# Replacements in an antibody Fv modelled against putative gem-associated protein 7

The target is a putative gem-associated protein 7 from Aspidochirotida, and the sequence used may be one domain of it.

Target: MNPNVNNTDQEDRAFLRRRFLQCLVAQRNEAAVFRMHNGLVVNAKFGTMDIDFLRIHVSALETPMGIVPEAIIRTRDIISFAFPSTP

Starting Fv: VH: QVQLVQSGAEVKKPGASVKVSCKASGYTSTLPGISWVRQAPGQGIEWMGWIIPVLDLTNYAQKVQGRVTMTTDRSTSTAYMDLRSLRSDDTAVYYCARLIITPTGPYTTKITGFVWGQGTTVTVSS VL: DVVMTQSPLSLPVTLGQPASISCRSSQSRRPRLLRKYLNWFQQRPGQSPRRLIYKASNRDSGVPDRFSGSGSGTDFTLKISRVEAEDVGFYYCMQQLQAPHTFGGGTKVEIK

The site comprises target strands around Val33 to Val42 and Ser80 to Ala82, together with the loop from Leu61 to Pro69. Numbering is sequential along each chain, and binder residues are marked heavy or light. All structures are predicted, and every verdict on binding is computed from them rather than measured. Each candidate is compared with the template, the best design so far.

## Heavy Thr32, heavy Ser55 and light Leu96

Threonine in place of heavy Pro32, serine in place of heavy Leu55 and leucine in place of light Gln96 are expected to reduce affinity greatly. No reliable pose emerges. Serine offers little to replace leucine's packing on target Met36, Leu40 and Val42, and leucine cannot reproduce glutamine's side-chain hydrogen bond to the target Pro64 backbone. Either could matter.

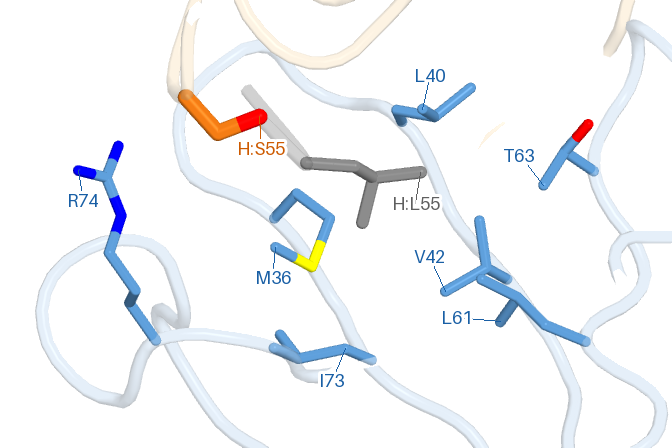
Serine in place of heavy Leu55, overlaid on the template pose near target Met36, Leu40 and Val42, with the old side chain gray, the new orange and target residues blue. The close-ups each come from a single predicted structure, whose polar contacts are dashed; the text goes by what most predictions agree on, which may be fewer bonds.

## Heavy Asn54

With asparagine in place of heavy Val54, computed binding goes down sharply, and the pose becomes uncertain. Valine lies against target Met36, Asn38 and Leu40, a largely nonpolar patch that probably cannot compensate an amide for losing water.

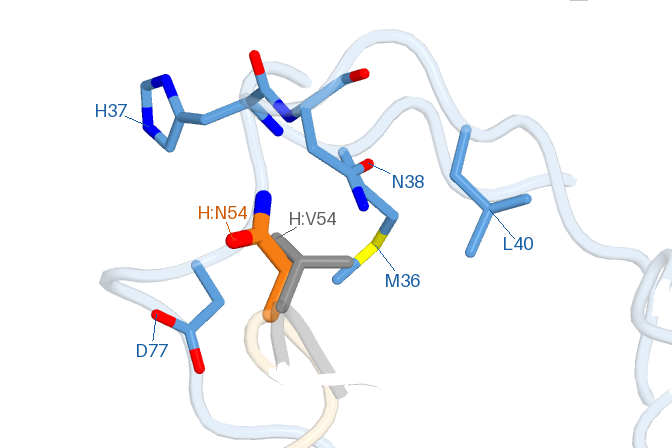
Asparagine in place of heavy Val54, with target Met36, Asn38 and Leu40.

## Heavy Phe99 and Phe107

Phenylalanine in place of both heavy Leu99 and heavy Tyr107 leaves predicted affinity about level, so the template stays. Heavy Phe99 adds target Leu40 and Met65 to the existing Pro64 contact. Heavy Phe107 loses tyrosine's hydrogen bonds to target Ser80 and the Phe81 backbone, and packs only against Arg35. Gains and losses may cancel.

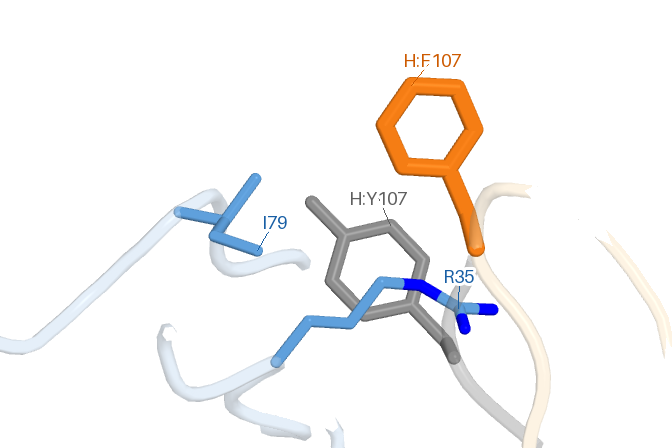
Phenylalanine in place of heavy Tyr107, with the template overlaid on the new pose near target Arg35 and Ile79.

## Heavy Tyr55, light Thr30 and light Phe97

Tyrosine in place of heavy Leu55, threonine in place of light Arg30 and phenylalanine in place of light Leu97 give a candidate far inferior by the score. It has no dependable pose. Light Arg30 only grazes the target, and light Leu97 bonds to target Ile67 backbone to backbone, so crowding at heavy 55 is a plausible but unisolated cause.

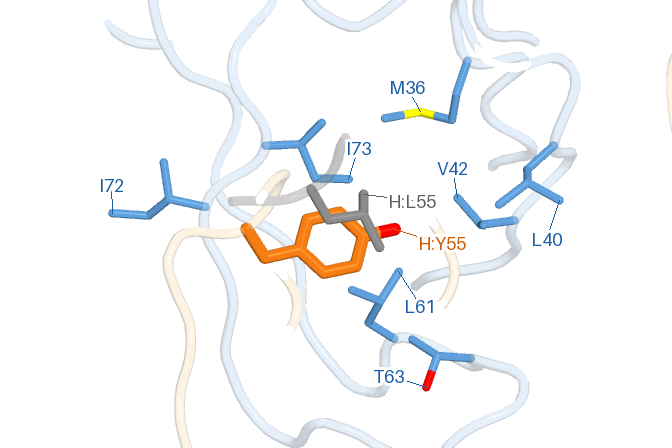
Tyrosine in place of heavy Leu55, with target Met36, Leu40 and Val42.

## Heavy Thr52

Threonine in place of heavy Ile52 is expected to make a much weaker binder. The model no longer settles on a pose. Isoleucine rests on target Thr63 and Met65, and threonine, though similarly branched, is probably too short and polar to do so.

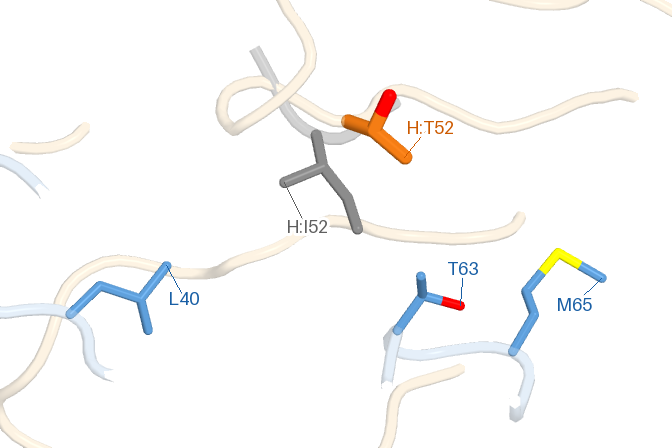
Threonine in place of heavy Ile52, with target Thr63 and Met65.

## Heavy Ile99 and light Asn30

Isoleucine in place of heavy Leu99 and asparagine in place of light Arg30 are expected to enhance affinity, and both enter the template. Heavy 99 still meets target Pro64, while light 30 still brushes Ile67 but no longer Ala60. These contacts do not explain the gain.

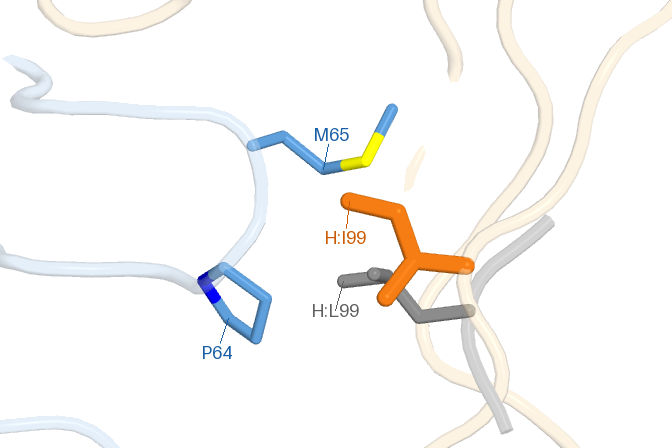
Isoleucine in place of heavy Leu99, with target Pro64 and Met65.

## Heavy Pro109 and light Arg30

Computed binding falls steeply with proline in place of heavy Thr109 and arginine in place of light Asn30. No trustworthy complex forms. Threonine packs against target Val41, and proline may distort the loop there. The arginine is compatible with the starting pose, which casts more suspicion on proline.

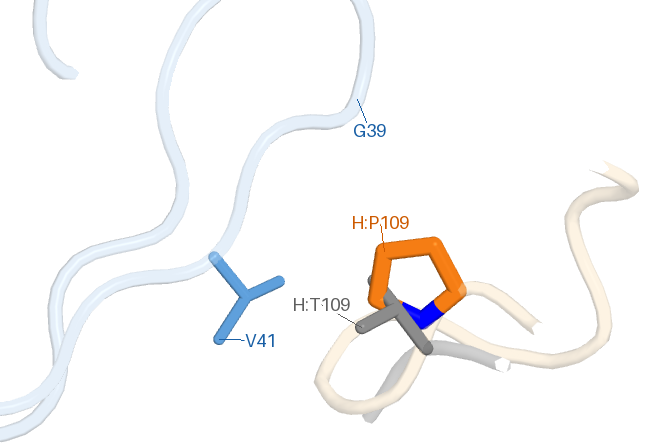
Proline in place of heavy Thr109, overlaid on the template pose near target Gly39 and Val41.

## Heavy Tyr54 and Ile107

Tyrosine in place of heavy Val54 and isoleucine in place of heavy Tyr107 lower predicted affinity greatly. Heavy 54 keeps its partners, although heavy Ile52 loses target Thr63 and heavy Leu55 loses Met36. Heavy Ile107 merely skims target Arg35, giving up the hydrogen bonds and the ring's broad coverage of Val33 and Ser80 to Ala82. Both replacements may contribute.

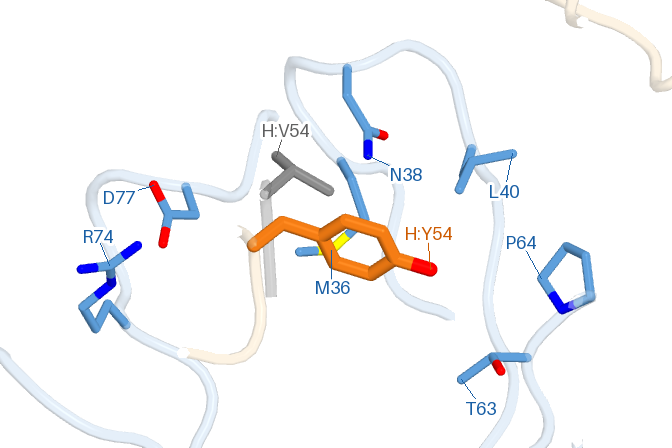
Tyrosine in place of heavy Val54, with target Met36, Asn38 and Leu40.

## Heavy Asn57 and Asp106

A much weaker binder is expected from asparagine in place of heavy Leu57 and aspartate in place of heavy Pro106. Both positions touch the target only lightly, before and after. However, heavy Ile52, Val54 and Leu55 lose target Thr63, Leu40 and Met36, respectively, suggesting that peripheral residues help position the loops.

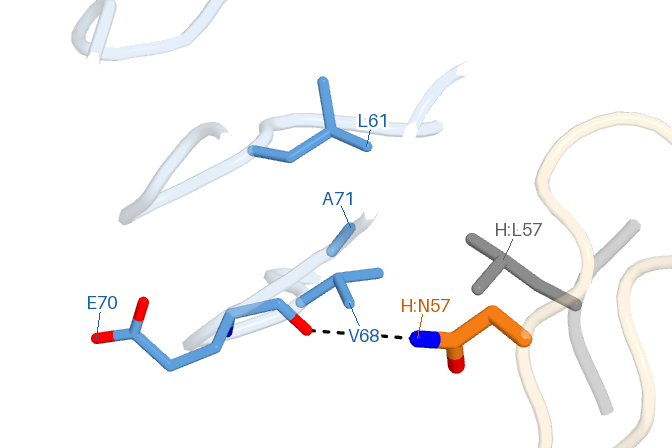
Asparagine in place of heavy Leu57, with target Leu61, Val68, Glu70 and Ala71.

## Heavy Ile55 and Asp107

With isoleucine in place of heavy Leu55 and aspartate in place of heavy Tyr107, the candidate is far inferior by the score. Its placement is unresolved. Isoleucine branches differently from the leucine now lying on target Met36, Leu40 and Ile73, while aspartate puts a small charged group where a ring covers the strands.

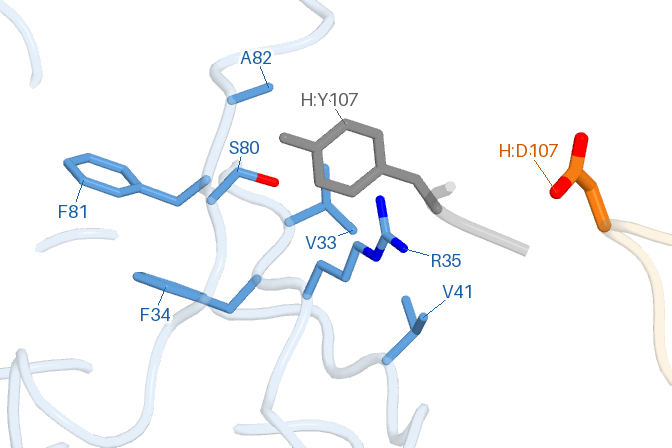
Aspartate in place of heavy Tyr107, overlaid on the template pose near target Val33, Arg35 and Ser80 to Ala82.

## Heavy Trp30, heavy Tyr55 and light Phe37

Tryptophan in place of heavy Thr30, tyrosine in place of heavy Leu55 and phenylalanine in place of light Tyr37 send computed binding far down. The prediction yields no credible arrangement. Added bulk may crowd target Asn38 and Met36, and light Phe37 lacks the hydroxyl for the template's hydrogen bond to the target Thr63 backbone.

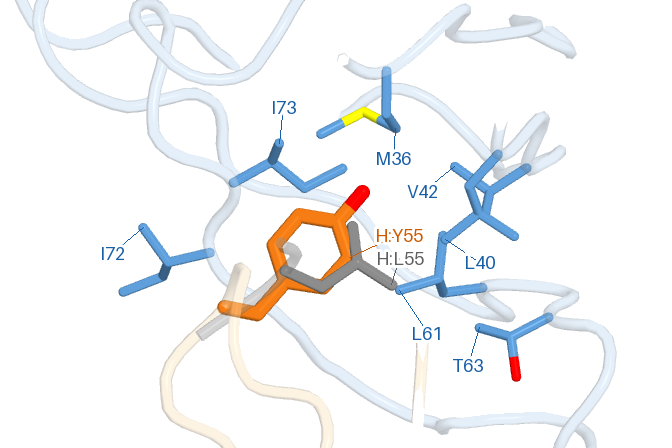
Tyrosine in place of heavy Leu55, overlaid on the template pose near target Met36, Leu40 and Ile73.

## Heavy Val30

Valine in place of heavy Thr30 is expected to give a stronger binder and is carried forward. Threonine scarcely reaches target Asn38, whereas valine packs against Asn38 and Gly39. Exchanging a hydroxyl for a methyl apparently lets a similar shape sit closer to this turn.

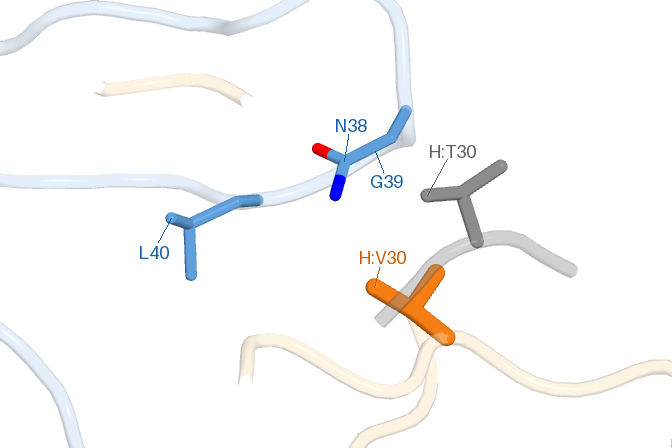
Valine in place of heavy Thr30, with the template overlaid on the new pose near target Asn38, Gly39 and Leu40.

## Heavy Gln106, heavy Gln107 and light Leu101

Glutamine in place of both heavy Pro106 and heavy Tyr107, with leucine in place of light His101, is expected to reduce affinity severely. The binding mode is left undetermined. The candidate removes the ring covering the target strands, a proline that may brace it, and histidine's hydrogen bond to the target Met65 backbone. Their effects cannot be separated.

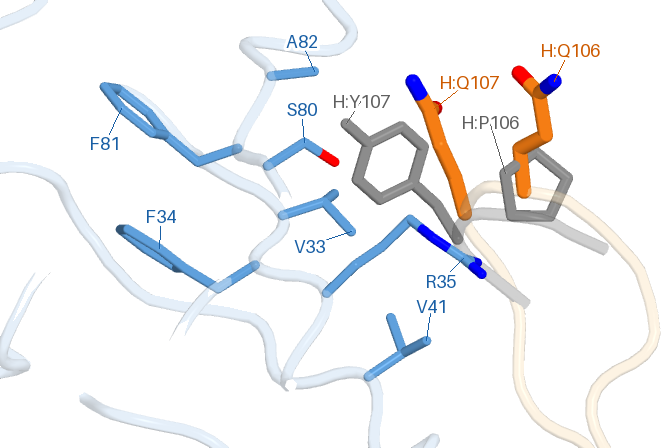
Glutamine in place of heavy Pro106 and Tyr107, with target Val33, Arg35, Val41 and Ser80.

## Heavy Trp32 and Phe50

Computed binding goes down with tryptophan in place of heavy Pro32 and phenylalanine in place of heavy Trp50. Heavy Trp32 adds target Met36, Val42 and Thr63 to proline's Leu40 and Pro64. Yet heavy Phe50 keeps only target Met65, losing Val68, while heavy Val30 loses Asn38 and Gly39 and heavy Ile52 loses Thr63. The new bulk may displace useful neighbours.

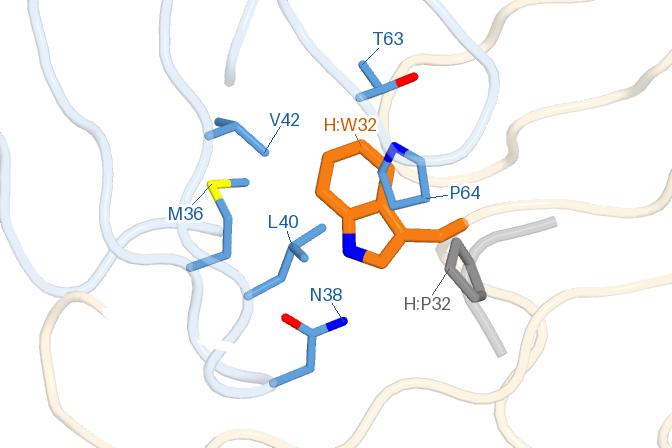
Tryptophan in place of heavy Pro32, with the template overlaid on the new pose near target Met36, Leu40, Thr63 and Pro64.

## Heavy Leu99, Phe107 and Gln109

Leucine in place of heavy Ile99, phenylalanine in place of heavy Tyr107 and glutamine in place of heavy Thr109 prove superior by the score, and all join the template. Heavy 99 stays on target Pro64. This time heavy Phe107 preserves the ring's full packing, though without its hydrogen bonds. Heavy Gln109 keeps the target Val41 contact and adds a hydrogen bond to its backbone, and the heavy Leu31 backbone gains one to target Asn38. No single replacement can be credited.

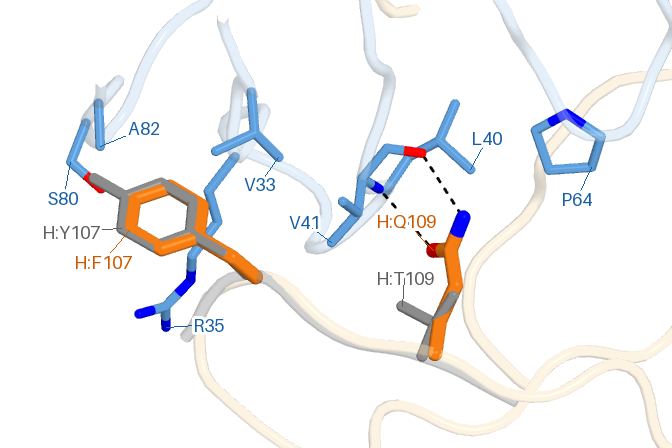
Phenylalanine in place of heavy Tyr107 and glutamine in place of heavy Thr109, with target Val33, Arg35, Val41 and Ser80.

## Heavy Asn30

Asparagine in place of heavy Val30 is expected to reduce affinity and is not kept. It gains a hydrogen bond to the target Asn38 backbone but abandons Gly39 and Leu40, and heavy Leu31 loses its own bond to Asn38. Nonpolar packing seems worth more here.

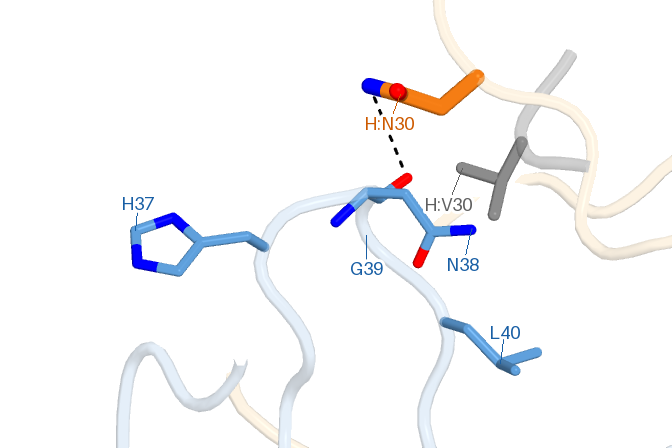
Asparagine in place of heavy Val30, with target Asn38, Gly39 and Leu40.

## The resulting design

The best design carries heavy Val30, Phe107 and Gln109 and light Asn30, with heavy 99 restored to leucine. Its interface is confidently modelled, and it is expected to bind much more strongly than the starting Fv.

Final Fv: VH: QVQLVQSGAEVKKPGASVKVSCKASGYTSVLPGISWVRQAPGQGIEWMGWIIPVLDLTNYAQKVQGRVTMTTDRSTSTAYMDLRSLRSDDTAVYYCARLIITPTGPFTQKITGFVWGQGTTVTVSS VL: DVVMTQSPLSLPVTLGQPASISCRSSQSRNPRLLRKYLNWFQQRPGQSPRRLIYKASNRDSGVPDRFSGSGSGTDFTLKISRVEAEDVGFYYCMQQLQAPHTFGGGTKVEIK

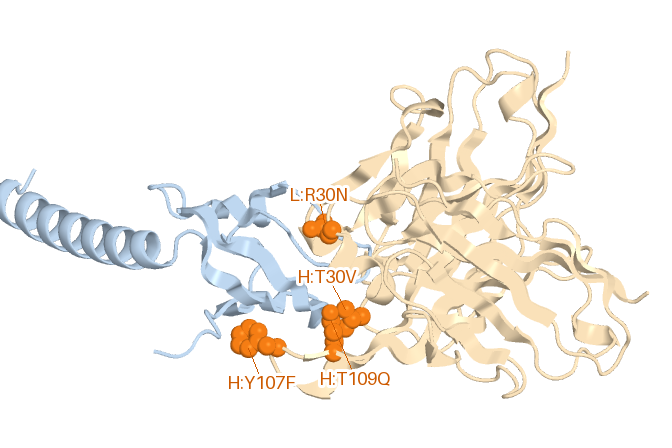
The final complex, with the target pale blue, the binder pale orange and side chains differing from the start as orange spheres.

## What the predictions favor

Single replacements give the firmest guidance: the predictions favor compact nonpolar side chains at heavy 30, 52 and 54, against the target's Met36 to Leu40 turn and its Thr63 and Met65. Polar residues fare worse at all three.

Combined replacements suggest keeping heavy Leu55 on target Met36, heavy Trp50 on Met65 and Val68, and leucine or isoleucine at heavy 99 on Pro64. Heavy 107 appears to need an aromatic ring across the strands, with the hydroxyl optional, and glutamine at heavy 109 suits the Val41 backbone. Light Tyr37, Gln96, Leu97 and His101 supply hydrogen bonds to the backbone of the target's Thr63 to Ile67 loop and are best retained, although none is tested alone.

The predictions discourage added bulk at heavy 32, 54 and 55, proline at heavy 109, and polar replacements at heavy 57 and 106, always in company with other changes. An extra contact or hydrogen bond appears to be a poor trade when it disturbs the packing around it.